User: The target is an N-acetyltransferase domain-containing protein, possibly just one domain of it.

Target sequence: MSQASPRAVRDGDVPALLALNNAHAAELSWQEPAQFDALLQQACWTRTAGNAQALLIALNQDAAYDNPNFAWLRARFKRFVYIDRVVVAPALQGQGVAGALYRELLTQARDWQQPRLVCEINLDPPNPASVTFHQRLGFEQVGQADLPGGKRVGYFACPL

Starting 70-residue minibinder: MRKYSRDEIRRAKSEAMDEVRERLREKGFSDEEADEIARAIVNSLLKEYYGPGKPEISPEEFKKVALAKV

Here is the predicted structure of the unmutated complex.
């Protein structure tokens, strides 16, 4: 029963998707409306599910994106699809929605002839569920960095 | 109110990037230089023609304007 099948983000979804993002600001960083619109404009691929109850934002190597994790990855890889964020509202959790979003992205990235997907995952504070999820999809750690505020992130890549 | 879909704009950006990079490489820029210059040109124009409240141009015209900067 895939009632929450992924679909393209429409302009009418944006207020609800901003609210969803900001309800998870500890993980996703708070966004002002103009800031969020700029992120969506820079994205190469965006998807929602369950009528604006999930969000995946991806960027490629050509995005204008002032983010230190994106910069770390672009310094090391010439071409990639960067998974900037994925969020699934509590009402949709446990239904395989994140997996469905990632599988559609994998298909699209292969169609673009991209050589890899990339992302960062917190290592400190730890996020073992996310590490396991990504590893099952074929992601491998390719680096790490210490960030301000005592955080540590791992950088992951999935060859395509 | 937006005239063109997000997917149309994304496609226009991708095509402009490819064409601008190719033209720069033909002019003798390295791959790295071509990437950096093309990103600067194309992302600036994206903001100019497809930012909030901006007067949008067609994807075809966007590509022509981007190539004219090279």
């Amino acid at each position: 029963m895939s009632q929450a099948s992924p679909r393209a983000v429409r302009d009418g979804d944006v207020p609800a998707l901003l609210a969803l993002n900001n309800a998870h600001a500890a993980e996703l960083s708070w966004q002002e409306p103009a800031q969020f619109d700029a992120l969506l404009q820079q994205a190469c691929w965006t998807r929602t599910a369950g009528n604006a109850q999930a969000l995946l934002i991806a960027l490629n190597q050509d995005a204008a994106y002032d983010n230190p994790n994106f910069a770390w990855l672009r310094a090391r890889f010439k071409r990639f699809v960067y998974i900037d964020r994925v969020v699934v509202a509590p009402a949709l959790q446990g239904q395989g929605v994140a997996g469905a979003l990632y599988r559609e992205l994998l298909t699209q990235a292969r169609d673009w002839q991209q050589p890899r997907l990339v992302c960062e995952i917190n290592l400190d504070p730890p996020n073992p569920a996310s590490v396991t999820f990504h590893q099952r999809l074929g992601f491998e750690q390719v680096g790490q960095a210490d960030l301000p505020g005592g955080k540590r992130v791992g950088y992951f890549a999935c060859p395509l | 109110m937006r005239k063109y879909s997000r997917d149309e704009i994304r496609r226009a950006k991708s095509e402009a990037m490819d064409e601008v990079r190719e033209r720069l490489r033909e002019k003798g820029f390295s791959d790295e230089e071509a990437d950096e210059i093309a990103r600067a040109i194309v992302n600036s124009l994206l903001k100019e023609y497809y930012g909030p409240g901006k007067p949008e141009i067609s994807p075809e015209e966007f590509k022509k304007v981007a190539l004219a900067k090279v």

Where is the binding site?

Reply: It centres on target residues L40 to R47 and the Q61 to A64 loop, with D11, R74 and W112 also nearby. The binder meets it with helices 1 and 2. All the structures and binding effects here are computed predictions, not laboratory measurements.

User: The starting design is the current lead. Which way do R2N and N43I together shift affinity?

Reply: Sharply downward, by prediction. Binder loop residue R2 only grazes the target, while N43 on helix 2 hydrogen-bonds to the target's D62 backbone and rests against A64. Isoleucine cannot make that bond, but this candidate has no reliable pose, and neither substitution can be blamed alone.

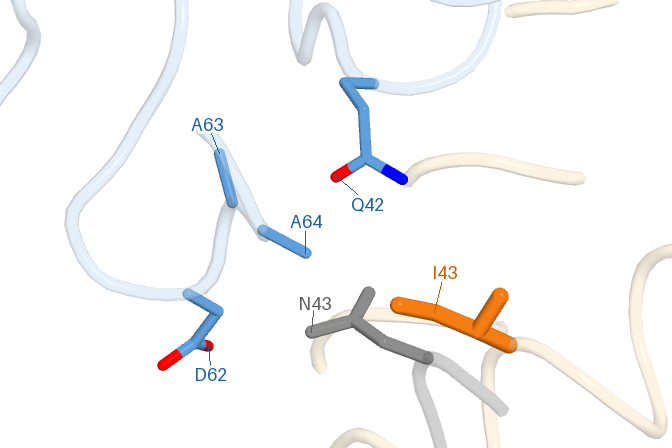
Binder N43I is shown near target Q42, D62, A63 and A64, with the old side chain gray, the new one orange and target residues blue. These views use one predicted model apiece and draw its polar contacts as dashes; the text goes by what most predictions agree on, which may be fewer bonds.

User: Describe the binding consequence of M17H.

Reply: Decline, and a large predicted one. M17 on binder helix 1 lies against target D62. A shorter, polar ring may fit there poorly, though the model cannot place this candidate with confidence.

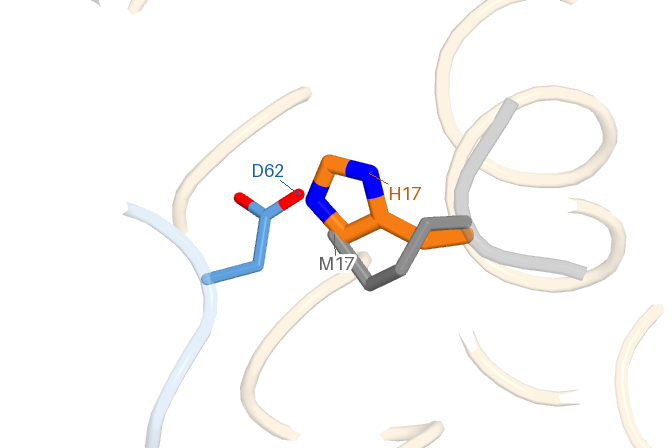
M17H is overlaid on the earlier design's pose beside target D62.

User: Does R6K retain less affinity than the current lead?

Reply: Yes, it is predicted to retain far less. R6 on binder helix 1 forms salt bridges with target D11 and D37 and leans on L40. Lysine keeps the charge yet yields no dependable pose, suggesting that arginine's reach and broad guanidinium group matter.

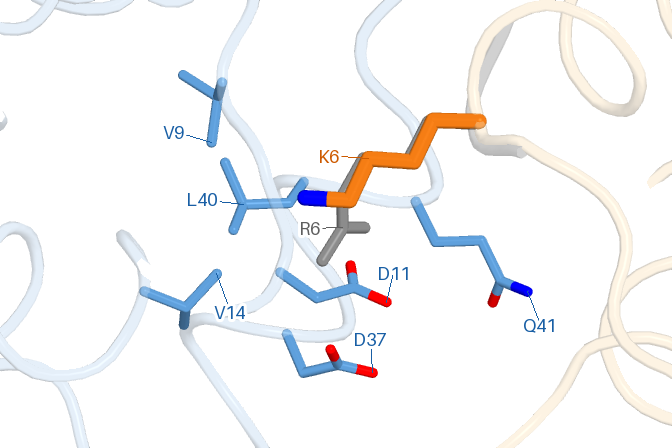
R6K is overlaid on the earlier design's pose near target D11, D37 and L40.

User: Would ordering R10I give me a better binder?

Reply: No, a worse one is expected. R10 on binder helix 1 hydrogen-bonds to target T46 and the backbones of L40 and A43, and touches A43 and C44. Isoleucine keeps only the C44 contact, so the lost bonds may explain the drop. Binder K13 also shifts its hydrogen bond from target Q42's side chain to its backbone.

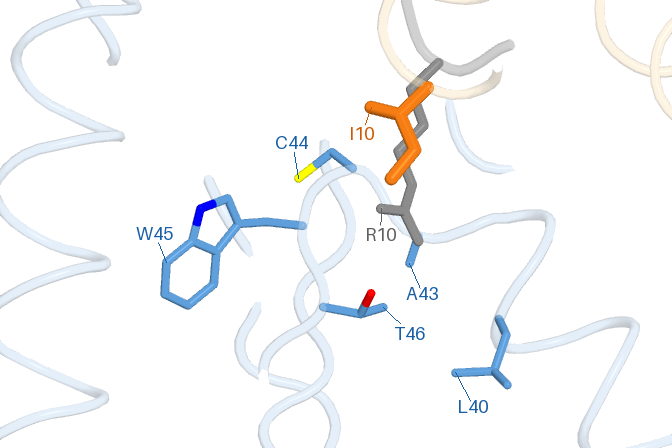
R10I is shown with target L40, A43, C44 and T46.

User: How does R39M bind compared with the current lead?

Reply: More weakly, in the model. R39 on binder helix 2 forms a salt bridge with target D62 and a hydrogen bond to the Q61 backbone, despite lying against the like-charged R74. Methionine merely touches D62, and binder N43 loses its backbone bond there. Binder D7 gains a salt bridge to target R47, apparently too little compensation, while binder R10 comes near that same positive charge.

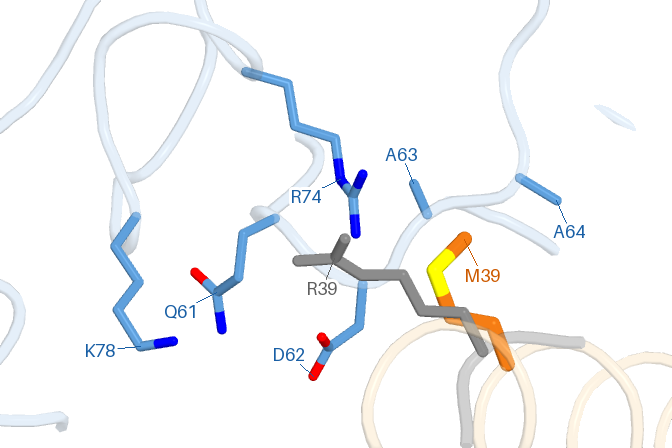
R39M is shown with target Q61, D62 and R74.

User: Does combining R10I, G51P and K69L raise, lower or preserve binding?

Reply: It greatly lowers predicted binding. Binder I10 again keeps only target C44. Loop position 51 brushes target Q41 either way, and position 69 on helix 3 makes no lasting contact. Binder D35 loses its salt bridge to target K78, but the contacts do not clearly explain the extra damage beyond R10I alone.

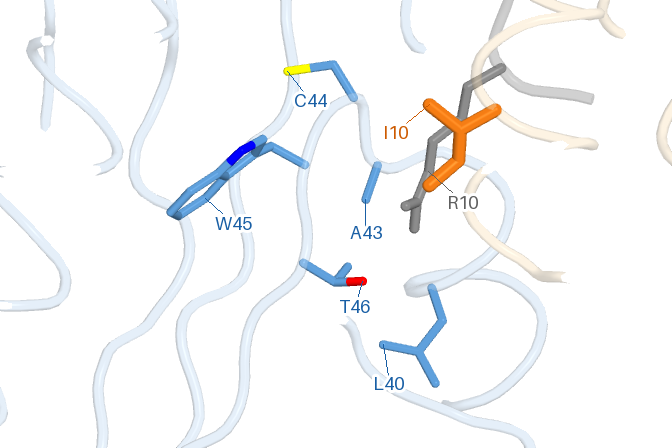
This candidate's R10I is shown with target L40, A43, C44 and T46.

User: In which direction do K13Y, D18K and E48L move affinity?

Reply: Downward; it is expected to drop steeply. K13 on binder helix 1 hydrogen-bonds to target Q42 and the D62 backbone, whereas binder D18 and E48 have no stable partners on the target. Losing the lysine is a plausible cause, but the substitutions come together and no trustworthy pose emerges.

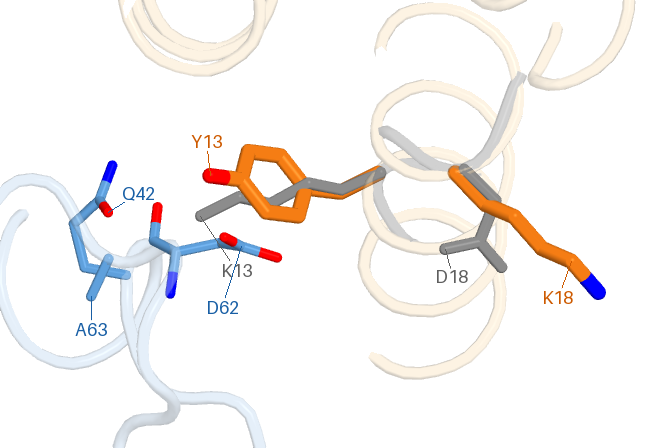
K13Y and D18K are overlaid on the earlier design's pose near target Q42, D62 and A63.

User: What verdict describes the effect of N43Q?

Reply: Decline, in computed binding. The longer amide still touches target A64 but hydrogen-bonds to Q42 instead of the D62 backbone. Binder K13 loses its own bond to Q42, perhaps through competition, and the bridge from binder D35 to target K78 disappears.

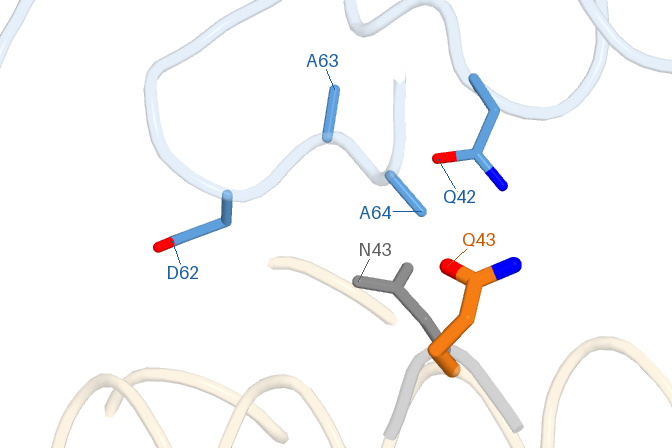
N43Q is shown with target Q42, D62 and A64.

User: Does the candidate with M17R and R21H retain less affinity?

Reply: Yes, much less by prediction. Both helix 1 positions face target D62, with M17 resting on it and R21 forming a salt bridge. No convincing pose remains, so a positive charge moved one turn along the helix seems unable to replace that arrangement.

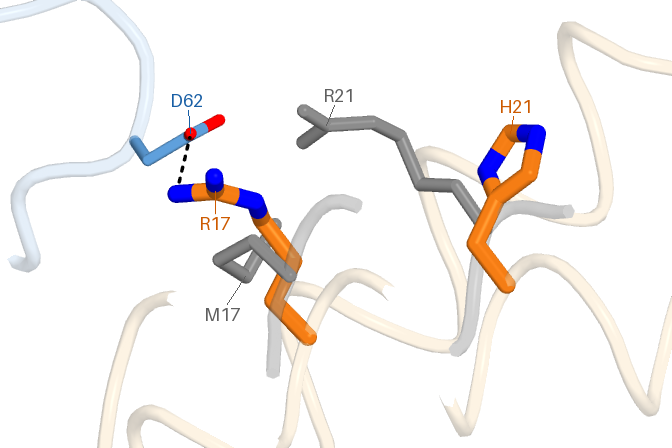
M17R and R21H are shown with target D62.

User: Would R39S give me a better binder than I have now?

Reply: No, the prediction is a much worse one, with no settled pose. Serine is probably too short to reach target Q61 and D62 as arginine does. Methionine keeps some contact with D62, which may be why it costs less.

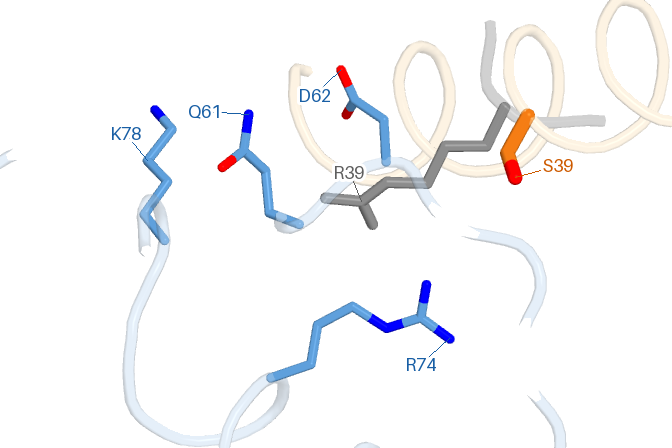
R39S is shown with target Q61, D62, R74 and K78.

User: How does a candidate with R10A, R11E and D35S bind?

Reply: More tightly in the model, and it becomes the current lead. Binder A10 keeps just the contact with target C44, E11 now brushes target W112, and S35 gives up the bridge to target K78. Binder D7 gains a salt bridge with target R47. Removing positive charge from helix 1 may suit the surface near R47, and alanine may fit where branched isoleucine does not, but no substitution earns the credit alone.

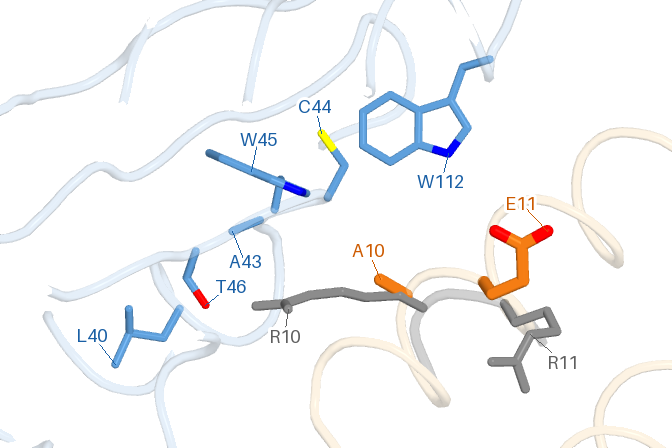
R10A and R11E are shown with target L40, A43, C44, T46 and W112.

User: Do K13R and S44T raise, lower or preserve binding?

Reply: They raise predicted binding, and both join the current lead. Binder K13 hydrogen-bonds to target Q42's side chain, while R13 bonds to both its side chain and backbone and lies against it, as binder N43 loses a bond to Q42. Position 44 on helix 2 stays clear of the target, making arginine's fuller grip the likelier, though unproven, cause.

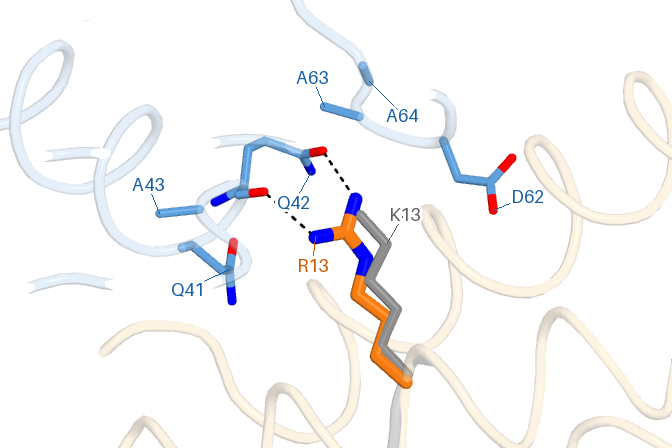
K13R is shown with target Q41, Q42, A43 and D62.

User: Which way does D7K shift affinity?

Reply: Far downward, according to the prediction. D7 on binder helix 1 pairs with target R47. Lysine breaks that salt bridge and finds no partner, plausibly because like charges repel. Binder R6 also loses contact with target V9.

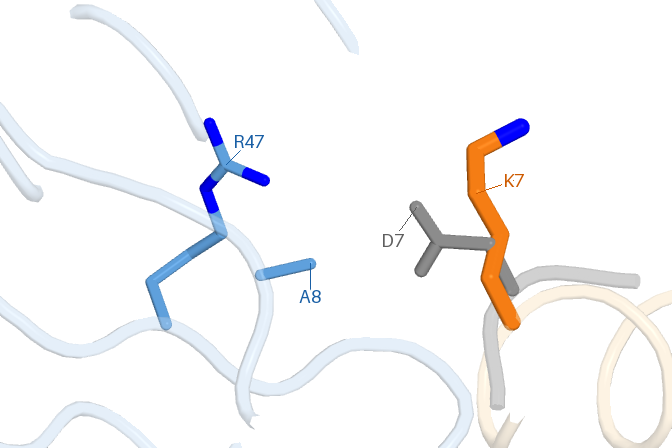
D7K is shown with target A8 and R47.

User: Sum up the effect of S14M.

Reply: Improvement, in modelled binding, so the current lead now carries it. S14 on binder helix 1 has no consistent target contact, whereas methionine reaches target W112. Its long, nonpolar side chain probably covers part of the indole ring that serine leaves exposed.

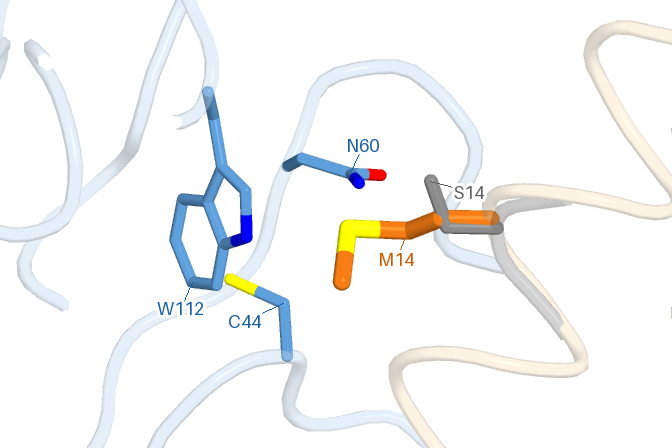
S14M is shown with target C44, N60 and W112.

User: Does N43L retain less affinity than the current lead?

Reply: No, predicted affinity is about the same, and N43 stays. Leucine trades the hydrogen bond to the target's D62 backbone for contact with A64. Binder M14 gains contact with target C44, while binder R13 no longer lies against Q42. These gains and losses may cancel.

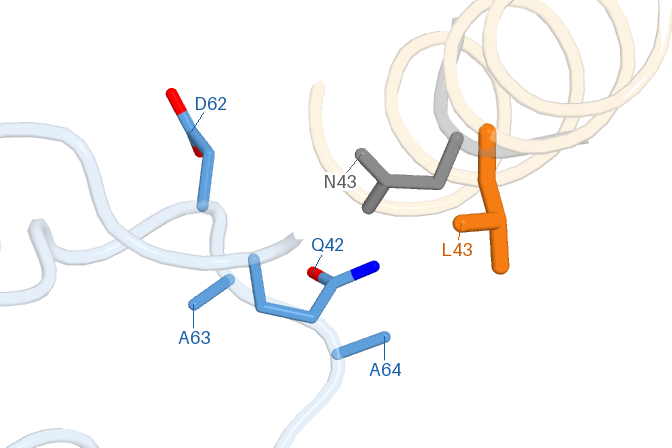
N43L is shown with target Q42, D62 and A64.

User: Would ordering I9V give me a better binder?

Reply: No, a roughly equivalent one is expected, so I9 stays. Neither side chain at this helix 1 position engages the target, which fits the lack of effect from trimming a methyl group.

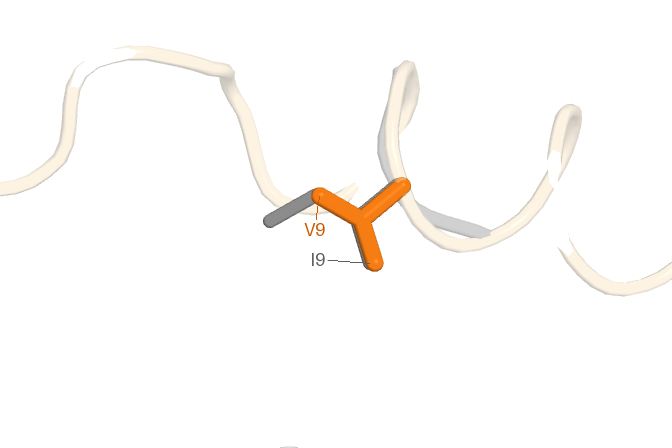
I9V is shown with no target residue close enough to draw.

User: How does the candidate with R6N and M14D bind?

Reply: Far more weakly by prediction, so neither substitution is kept. In the current lead, R6 bridges to target D11 and touches V9 and L40, and M14 rests on target W112. Asparagine lacks arginine's charge and reach, and aspartate is a poor partner for an aromatic face. Either could be responsible, and there is no reliable pose to inspect.

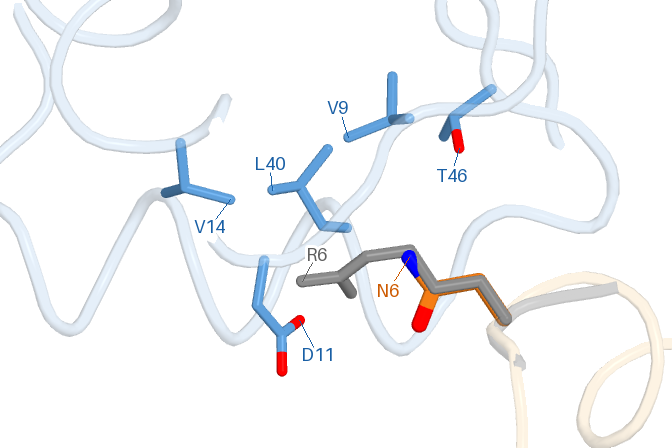
R6N is overlaid on the earlier design's pose near target V9, D11 and L40.

User: Which design is best overall?

Reply: The one carrying R10A, R11E, K13R, S14M, D35S and S44T. It is predicted to bind far better than the start, with a confidently modelled interface in which binder E11 hydrogen-bonds to target W112 and binder R2 forms a salt bridge with target D11.

Its sequence: MRKYSRDEIAEARMEAMDEVRERLREKGFSDEEASEIARAIVNTLLKEYYGPGKPEISPEEFKKVALAKV

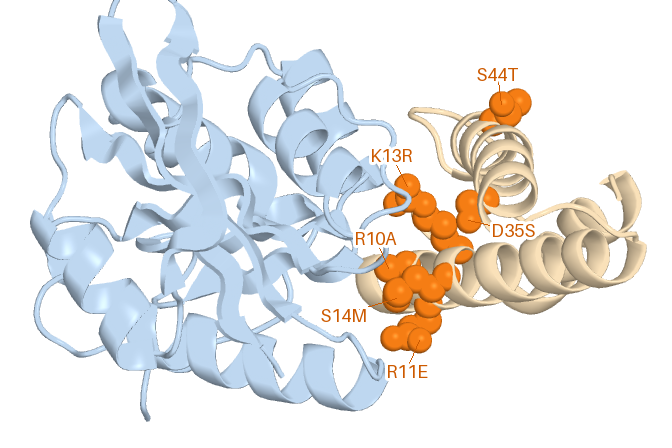
The final complex shows the target in pale blue and the binder in pale orange, with side chains that differ from the start as orange spheres.

User: What does this target want from a binder?

Reply: The predictions favor matched charges on side chains that reach their partners: binder R6 at target D11, D7 at target R47, and R21 and R39 at target D62, with binder M17 alongside. They also favor a long nonpolar residue at binder position 14 against target W112, and probably arginine at 13 to grip target Q42. Binder L46 and Y50 hold target Q41, though no candidate tests them.

Alanine at binder position 10 is favored in the company of E11 and S35, while isoleucine there fares poorly in the starting design. Position 43 accepts asparagine or, in the improved design, leucine, whereas glutamine weakens predicted binding of the start. Above all, the predictions disfavor shortening R6 or R39, reversing the charge of D7, and putting histidine in place of M17.